Q: What are the sequences?

A: The target, a DinB-like domain-containing protein from an Acidobacteriota bacterium: MRTTELLLDELNRVFGGNAWHGPALRNLLDGVSEKQSVARPLPNAHSILELVVHVGTWMDVVARRLAGNVVDSTTVPDWSDVTKRSWRGVIEELERAQSRLCDAVARMSTDDLQSPVPGKQLTKHEEILGVLNHTVYHSGQISLLKKS

The starting binder, a nanobody: QVQLVESGGGSVQAGGSLRLSCAASGNTRLIFTMGWFRQAPGKEREGVAALERNGDGTYYADSVKGRFTVSLDNAKNTVYLQMNSLKPEDTALYYCAAKHVYIFGGKFREEHIKYWGQGTQVTVSA

Numbering runs sequentially along each chain, without an antibody scheme. All structures and binding effects here are computed predictions, not measurements.

Q: Where does the nanobody sit?

A: On a largely helical surface. Its CDR1 loop meets target E5, L8, D9 and N12, while CDR3 reaches from target N12, F15 and G16 across to the stretch between E95 and R107.

Q: What happens with R29→I in CDR1 and F104→W in CDR3?

A: The variant is predicted to bind worse. It has no reliable placement on the target. Isoleucine cannot keep R29's salt bridge to target E5, and tryptophan needs more room where F104 rests against target F15, E95 and Q98. Either could be responsible.

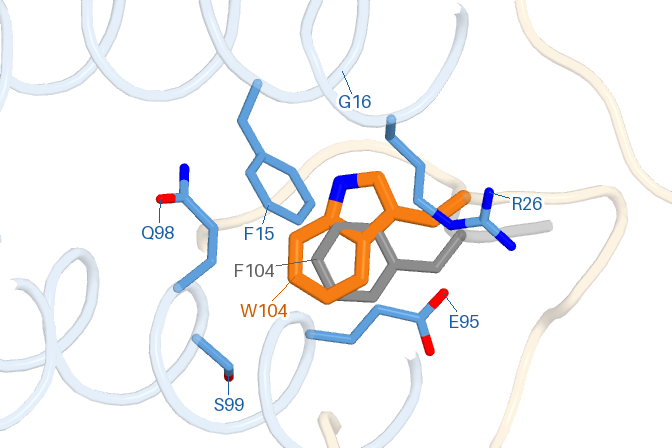
F104→W near target F15, E95 and Q98, with the old side chain gray, the new one orange and target residues blue. In every panel, a dashed line is a polar contact in that particular model; a bond that most other predictions lack is treated as absent in the text.

Q: And L30→M with F32→L, both in CDR1?

A: Predicted affinity is lower, and the binding position is uncertain. Originally L30 lies against target L8 and A106, and F32 against target L8, D9 and N12. A more flexible chain and the loss of a flat ring may loosen this patch.

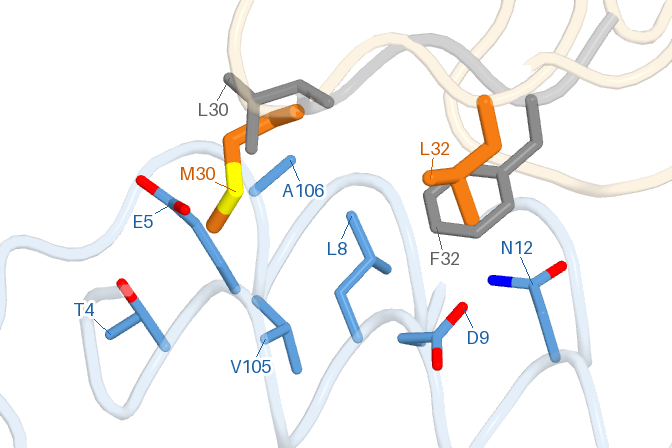
L30→M and F32→L near target L8, D9, N12 and A106.

Q: What about N27→L in CDR1, with V101→Y and E111→L in CDR3?

A: This variant ranks lower. No dependable complex emerges. N27 only grazes the target, but tyrosine may crowd V101's spot beside target S99 and C102, and leucine gives up E111's salt bridge to target R96.

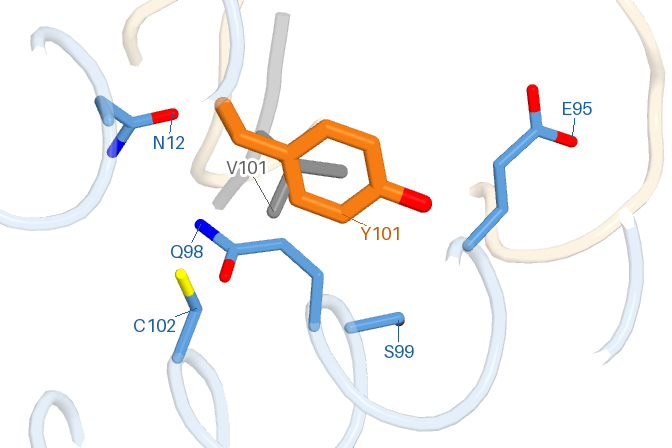
V101→Y near target Q98, S99 and C102.

Q: How does G55→H in CDR2 fare with E111→K and K114→N in CDR3?

A: Predicted binding is weaker, with no clear docking arrangement. G55 has no consistent target contact, while K114 lies against target D103. Reversing the charge at binder position 111 puts lysine near target R96, a plausible but unisolated cause.

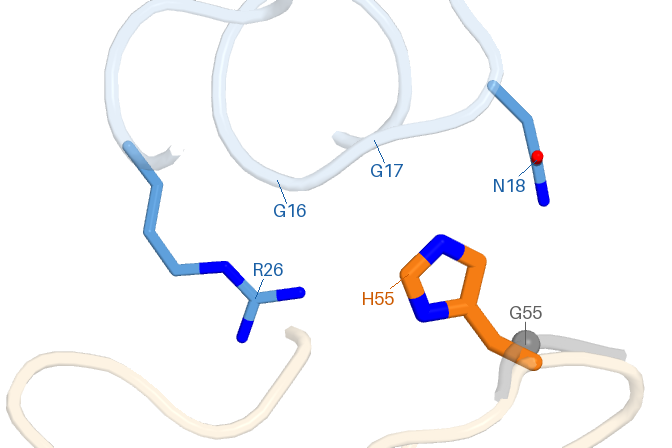
G55→H near target G16, G17, N18 and R26.

Q: What of N54→R and G55→A in CDR2, plus Y102→K in CDR3?

A: The set is predicted to be tolerated, with little change, so it is not kept. Where N54 only brushes target N18, arginine forms a salt bridge with target D9 and a backbone hydrogen bond with R13. A55 skims target N18. K102 retains tyrosine's backbone bond to target N12 and its packing on N12 and G16, adding G17. Extra contacts evidently need not raise predicted affinity.

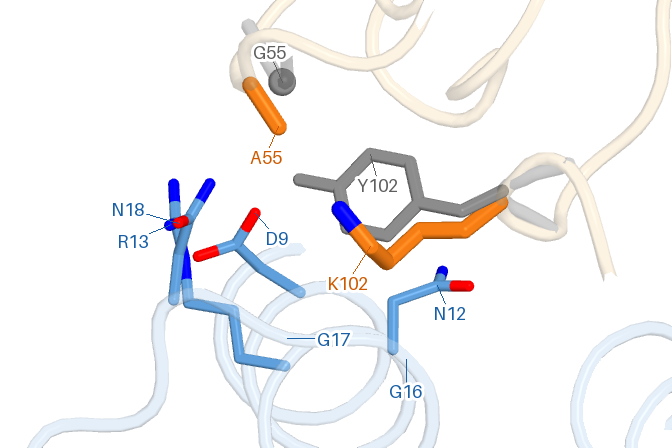
Y102→K and G55→A near target N12, G16, G17 and N18.

Q: Suppose CDR3 takes F104→Y, G105→Q and K107→W?

A: That is predicted to be severely damaging. The variant finds no convincing fit. It adds a hydroxyl to the ring facing target F15, a side chain where glycine skirts target R26 and E95, and a bulky ring in place of a lysine near target R88. Crowding may outweigh any relief of charge repulsion.

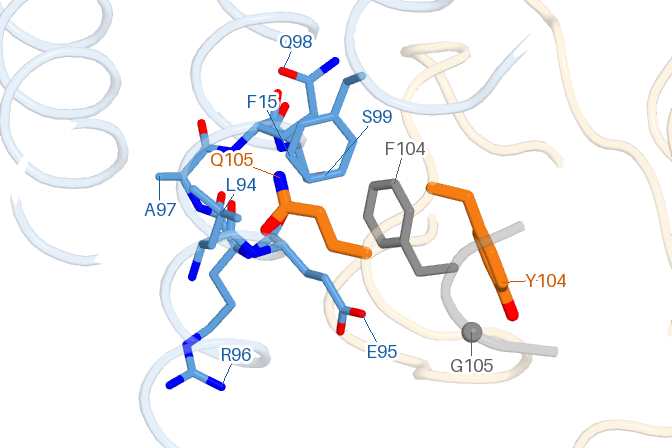
F104→Y and G105→Q, overlaid on the earlier design's pose, near target F15, E95 and Q98.

Q: And N54→T in CDR2 with V101→I in CDR3?

A: Predicted affinity is far lower, and the placement is unresolved. Since N54 hardly reaches target N18, suspicion falls on the larger isoleucine beside target S99 and C102. That fits the earlier tyrosine result, though neither swap appears alone.

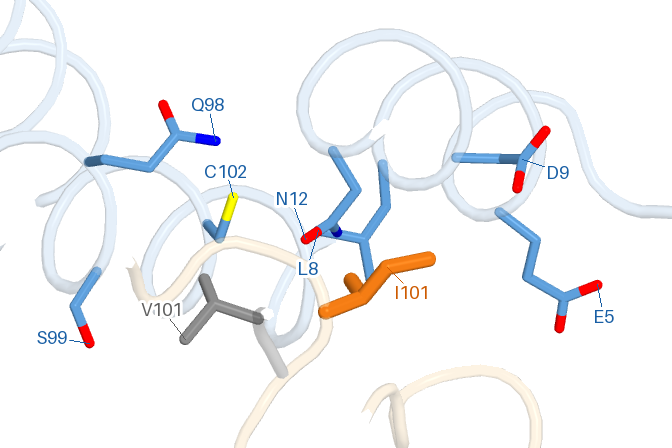
V101→I, overlaid on the earlier design's pose, near target Q98, S99 and C102.

Q: What do F32→Y in CDR1 and V101→T and K114→Y in CDR3 do?

A: The variant is predicted to bind far better. It becomes the current lead. Y32 keeps phenylalanine's packing and adds hydrogen bonds to target D9's side chain and backbone. T101, valine-sized but polar, sits against target Q98 and C102. Y114 lies along target D103 and R107, removing lysine's positive charge from beside that arginine. Binder F104 also gains contact with target R26 and I91. The credit cannot be divided.

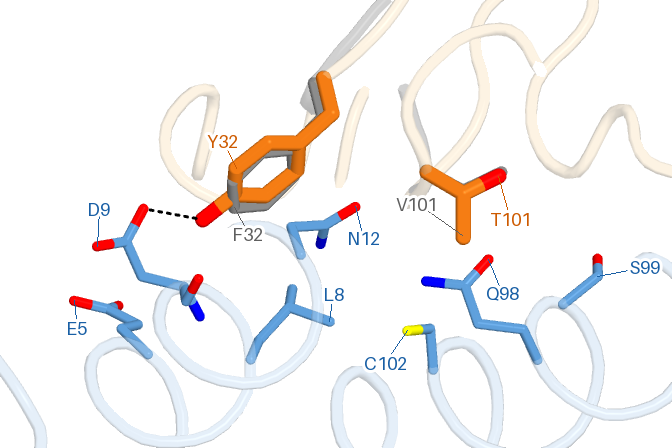
F32→Y and V101→T near target L8, D9, N12, Q98 and C102.

Q: On that lead, what about F104→W and H112→K in CDR3?

A: This pair ranks far lower, without a trustworthy bound structure. Tryptophan alters the ring set against target F15, R26, I91 and E95. Lysine replaces a histidine that hydrogen-bonds to target S99 and lies on E95 and R96, so it may be repelled by the arginine.

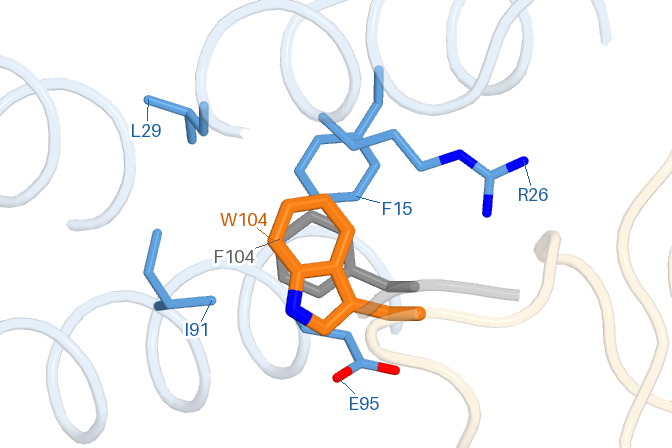
F104→W near target F15, R26, I91 and E95.

Q: And F104→W with its CDR3 neighbor I103→L?

A: Predicted binding is stronger, making this the current lead. L103 preserves the backbone hydrogen bond to target R26. W104 keeps target R26, I91 and E95 and trades F15 for L94, a nonpolar partner suited to its broad ring. Binder R109 loses its packing on target E92, and binder H112 its contact with target R96 and bond to S99. So tryptophan can fit: either leucine helps accommodate it, or the accompanying swaps cause the earlier setbacks.

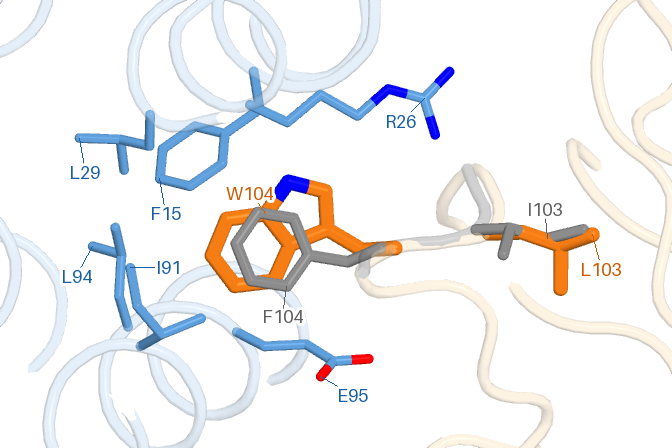
F104→W and I103→L near target R26, I91, L94 and E95.

Q: What follows from Y32→F in CDR1, N54→D in CDR2 and W104→F in CDR3?

A: Predicted affinity drops sharply. F32 still packs but cannot hydrogen-bond to target D9. F104 leaves target R26, I91 and L94 for F15 and Q98, while D54, like asparagine, just grazes target N18. The two aromatic reversions seem the likelier causes.

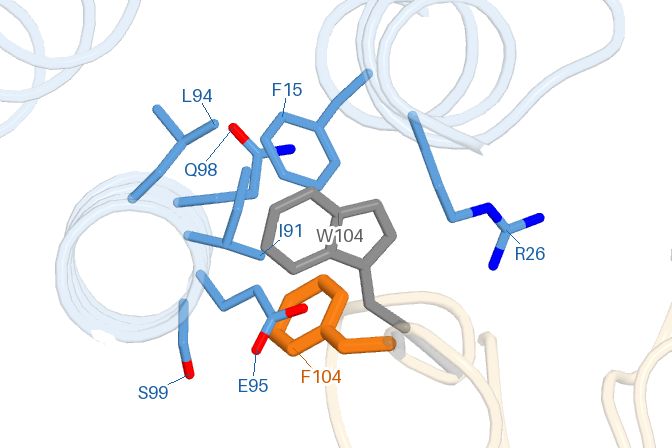
W104→F near target F15, R26, I91, L94, E95 and Q98.

Q: How about H112→L alone, in CDR3?

A: It is predicted to be advantageous, and joins the current lead. Histidine hydrogen-bonds to target E95 and touches S99; leucine instead rests on target E95 and R96. The carbon stretches of those charged side chains probably offer a good nonpolar surface. Meanwhile, binder R109 trades its salt bridge with target E92 for packing, and binder E111 stops packing on target R96.

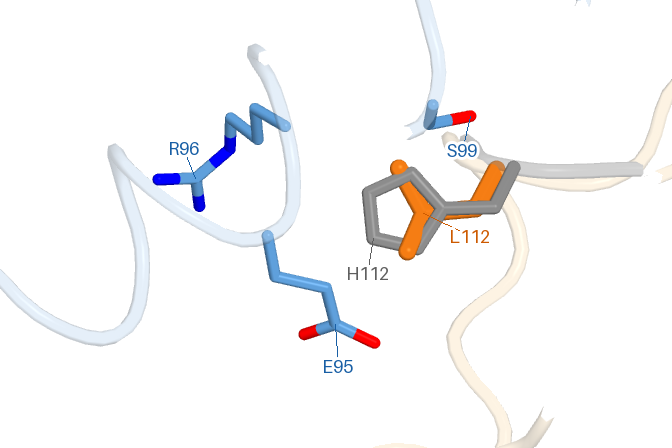
H112→L near target E95, R96 and S99.

Q: And H100→Y with R109→F, both in CDR3?

A: The variant is predicted to bind much worse. Its position on the target is unclear. H100 hydrogen-bonds to target D103, touches A106 and makes a backbone bond to N12, an arrangement a longer ring may upset. Phenylalanine also forfeits R109's salt bridge to target E95.

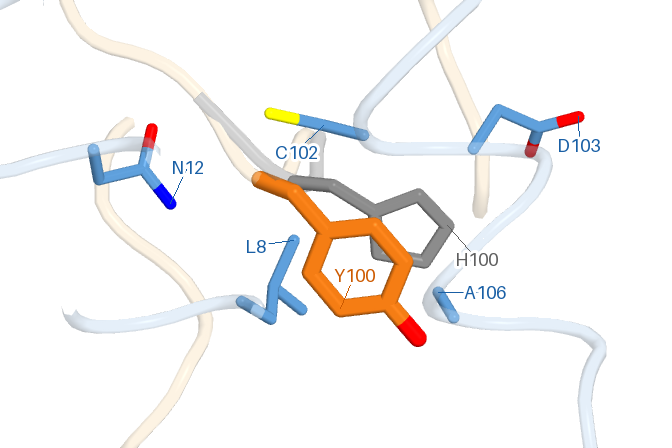
H100→Y near target N12, D103 and A106.

Q: What about N27→D in CDR1, N54→Y in CDR2 and Y114→N in CDR3?

A: Together they rank lower. D27 loses the hydrogen bond to target E5, perhaps through charge repulsion. N114 hydrogen-bonds to target D103 but gives up tyrosine's packing on D103 and R107. Binder H100 also packs less on target D103. A new backbone bond between Y54 and target N18, and a salt bridge from binder R29 to target E5, apparently do not compensate.

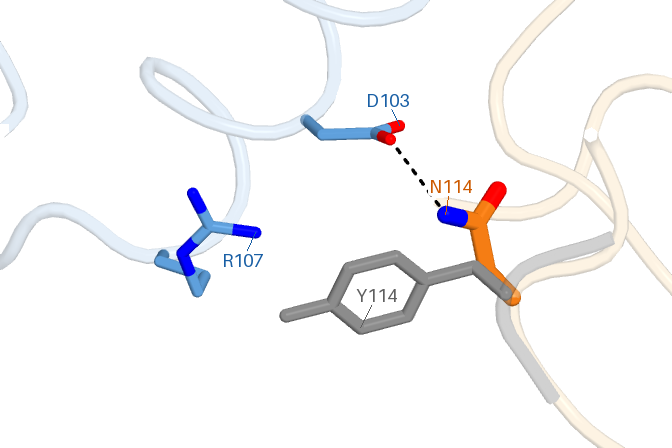
Y114→N near target D103 and R107.

Q: And N54→F in CDR2 with L103→S in CDR3?

A: Predicted binding is weaker. The contacts do not explain it: F54 barely reaches target N18, S103 retains the backbone bond to target R26, and binder W104 even gains one to target E95. Leucine might help shape the loop.

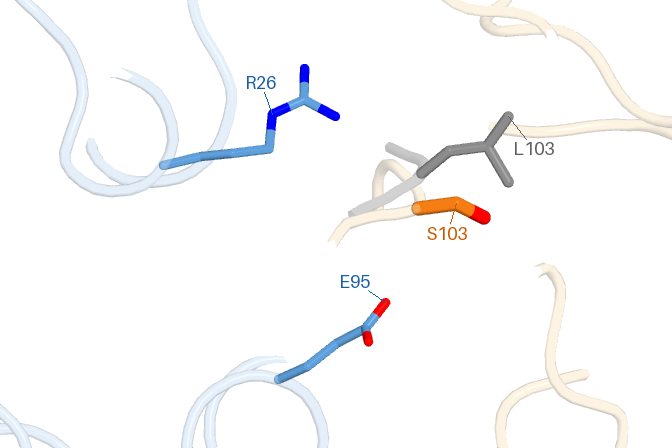
L103→S near target R26 and E95.

Q: What does E52→D do in CDR2?

A: Predicted affinity is essentially unchanged, and the lead keeps glutamate. The shorter aspartate loses the salt bridge to target R26, while binder W104 gains a hydrogen bond to target D30. Either the bridge matters little or the changes offset each other.

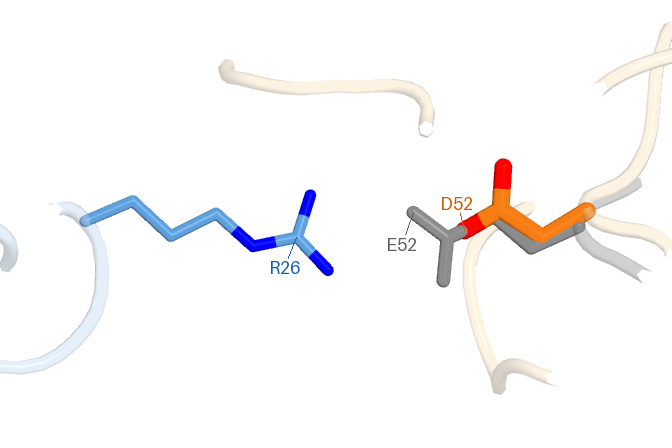
E52→D near target R26.

Q: What about N27→T and Y32→L in CDR1?

A: The pair is predicted to be strongly damaging. T27 loses the hydrogen bond to target E5. L32 touches only target N12, surrendering tyrosine's packing on L8 and bond to D9. Binder Y114 gains a hydrogen bond to target R107, but the pattern again suggests that the ring and hydroxyl at binder position 32 matter.

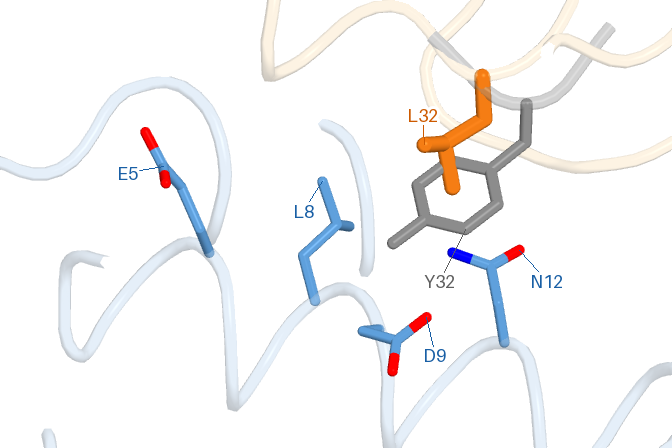
Y32→L near target L8, D9 and N12.

Q: And Y114→V in CDR3?

A: It is predicted to be tolerated, ranking about level, so tyrosine stays. Valine scarcely touches target D103 and loses R107, suggesting that tyrosine's packing there is dispensable. The earlier gain at this position, if any, may come from removing lysine's charge.

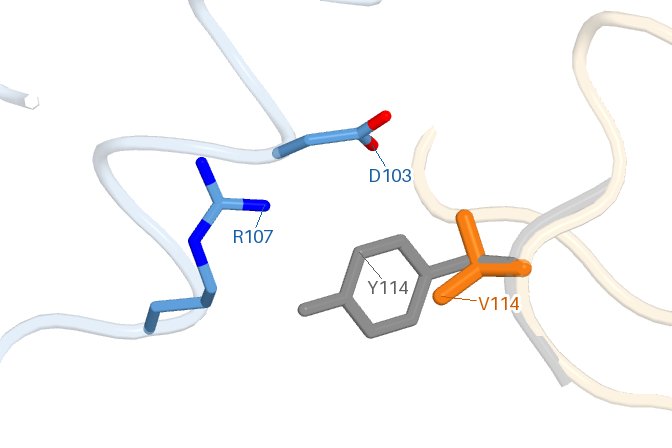
Y114→V near target D103 and R107.

Q: Which design comes out best overall?

A: The one carrying F32→Y, V101→T, I103→L, F104→W, H112→L and K114→Y. It is predicted to bind far better than the start, with a confidently modelled interface.

Its sequence: QVQLVESGGGSVQAGGSLRLSCAASGNTRLIYTMGWFRQAPGKEREGVAALERNGDGTYYADSVKGRFTVSLDNAKNTVYLQMNSLKPEDTALYYCAAKHTYLWGGKFREELIYYWGQGTQVTVSA

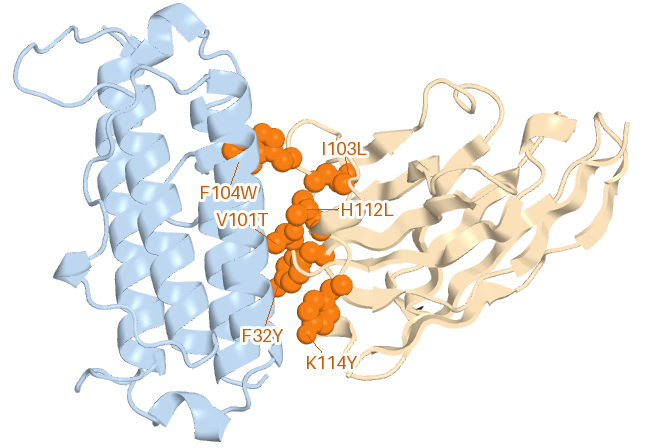
The whole final complex, with the target pale blue, the binder pale orange and side chains that differ from the start as orange spheres.

Q: What does this target want from a binder?

A: The predictions favor an aromatic hydrogen-bond donor at binder position 32, covering target L8 and N12 while reaching D9. They favor a compact residue such as threonine at 101, against target Q98 and C102. Next to L103, they favor a large ring at 104, where tryptophan in the best design meets target F15, R26, L29, I91, L94 and E95. The cleanest evidence is for leucine at 112, lying on target E95 and R96.

The predictions also support keeping binder H100 by target D103, and the salt bridges from binder R109 to target E95 and binder E111 to target R96, though these change only in combinations. Binder positions 52, 102 and 114 look more forgiving.

They disfavor extra bulk at 101, losing tyrosine at 32, serine at 103, and lysine at 111 or 112 near target R96. Each of these warnings is an inference from variants with several swaps.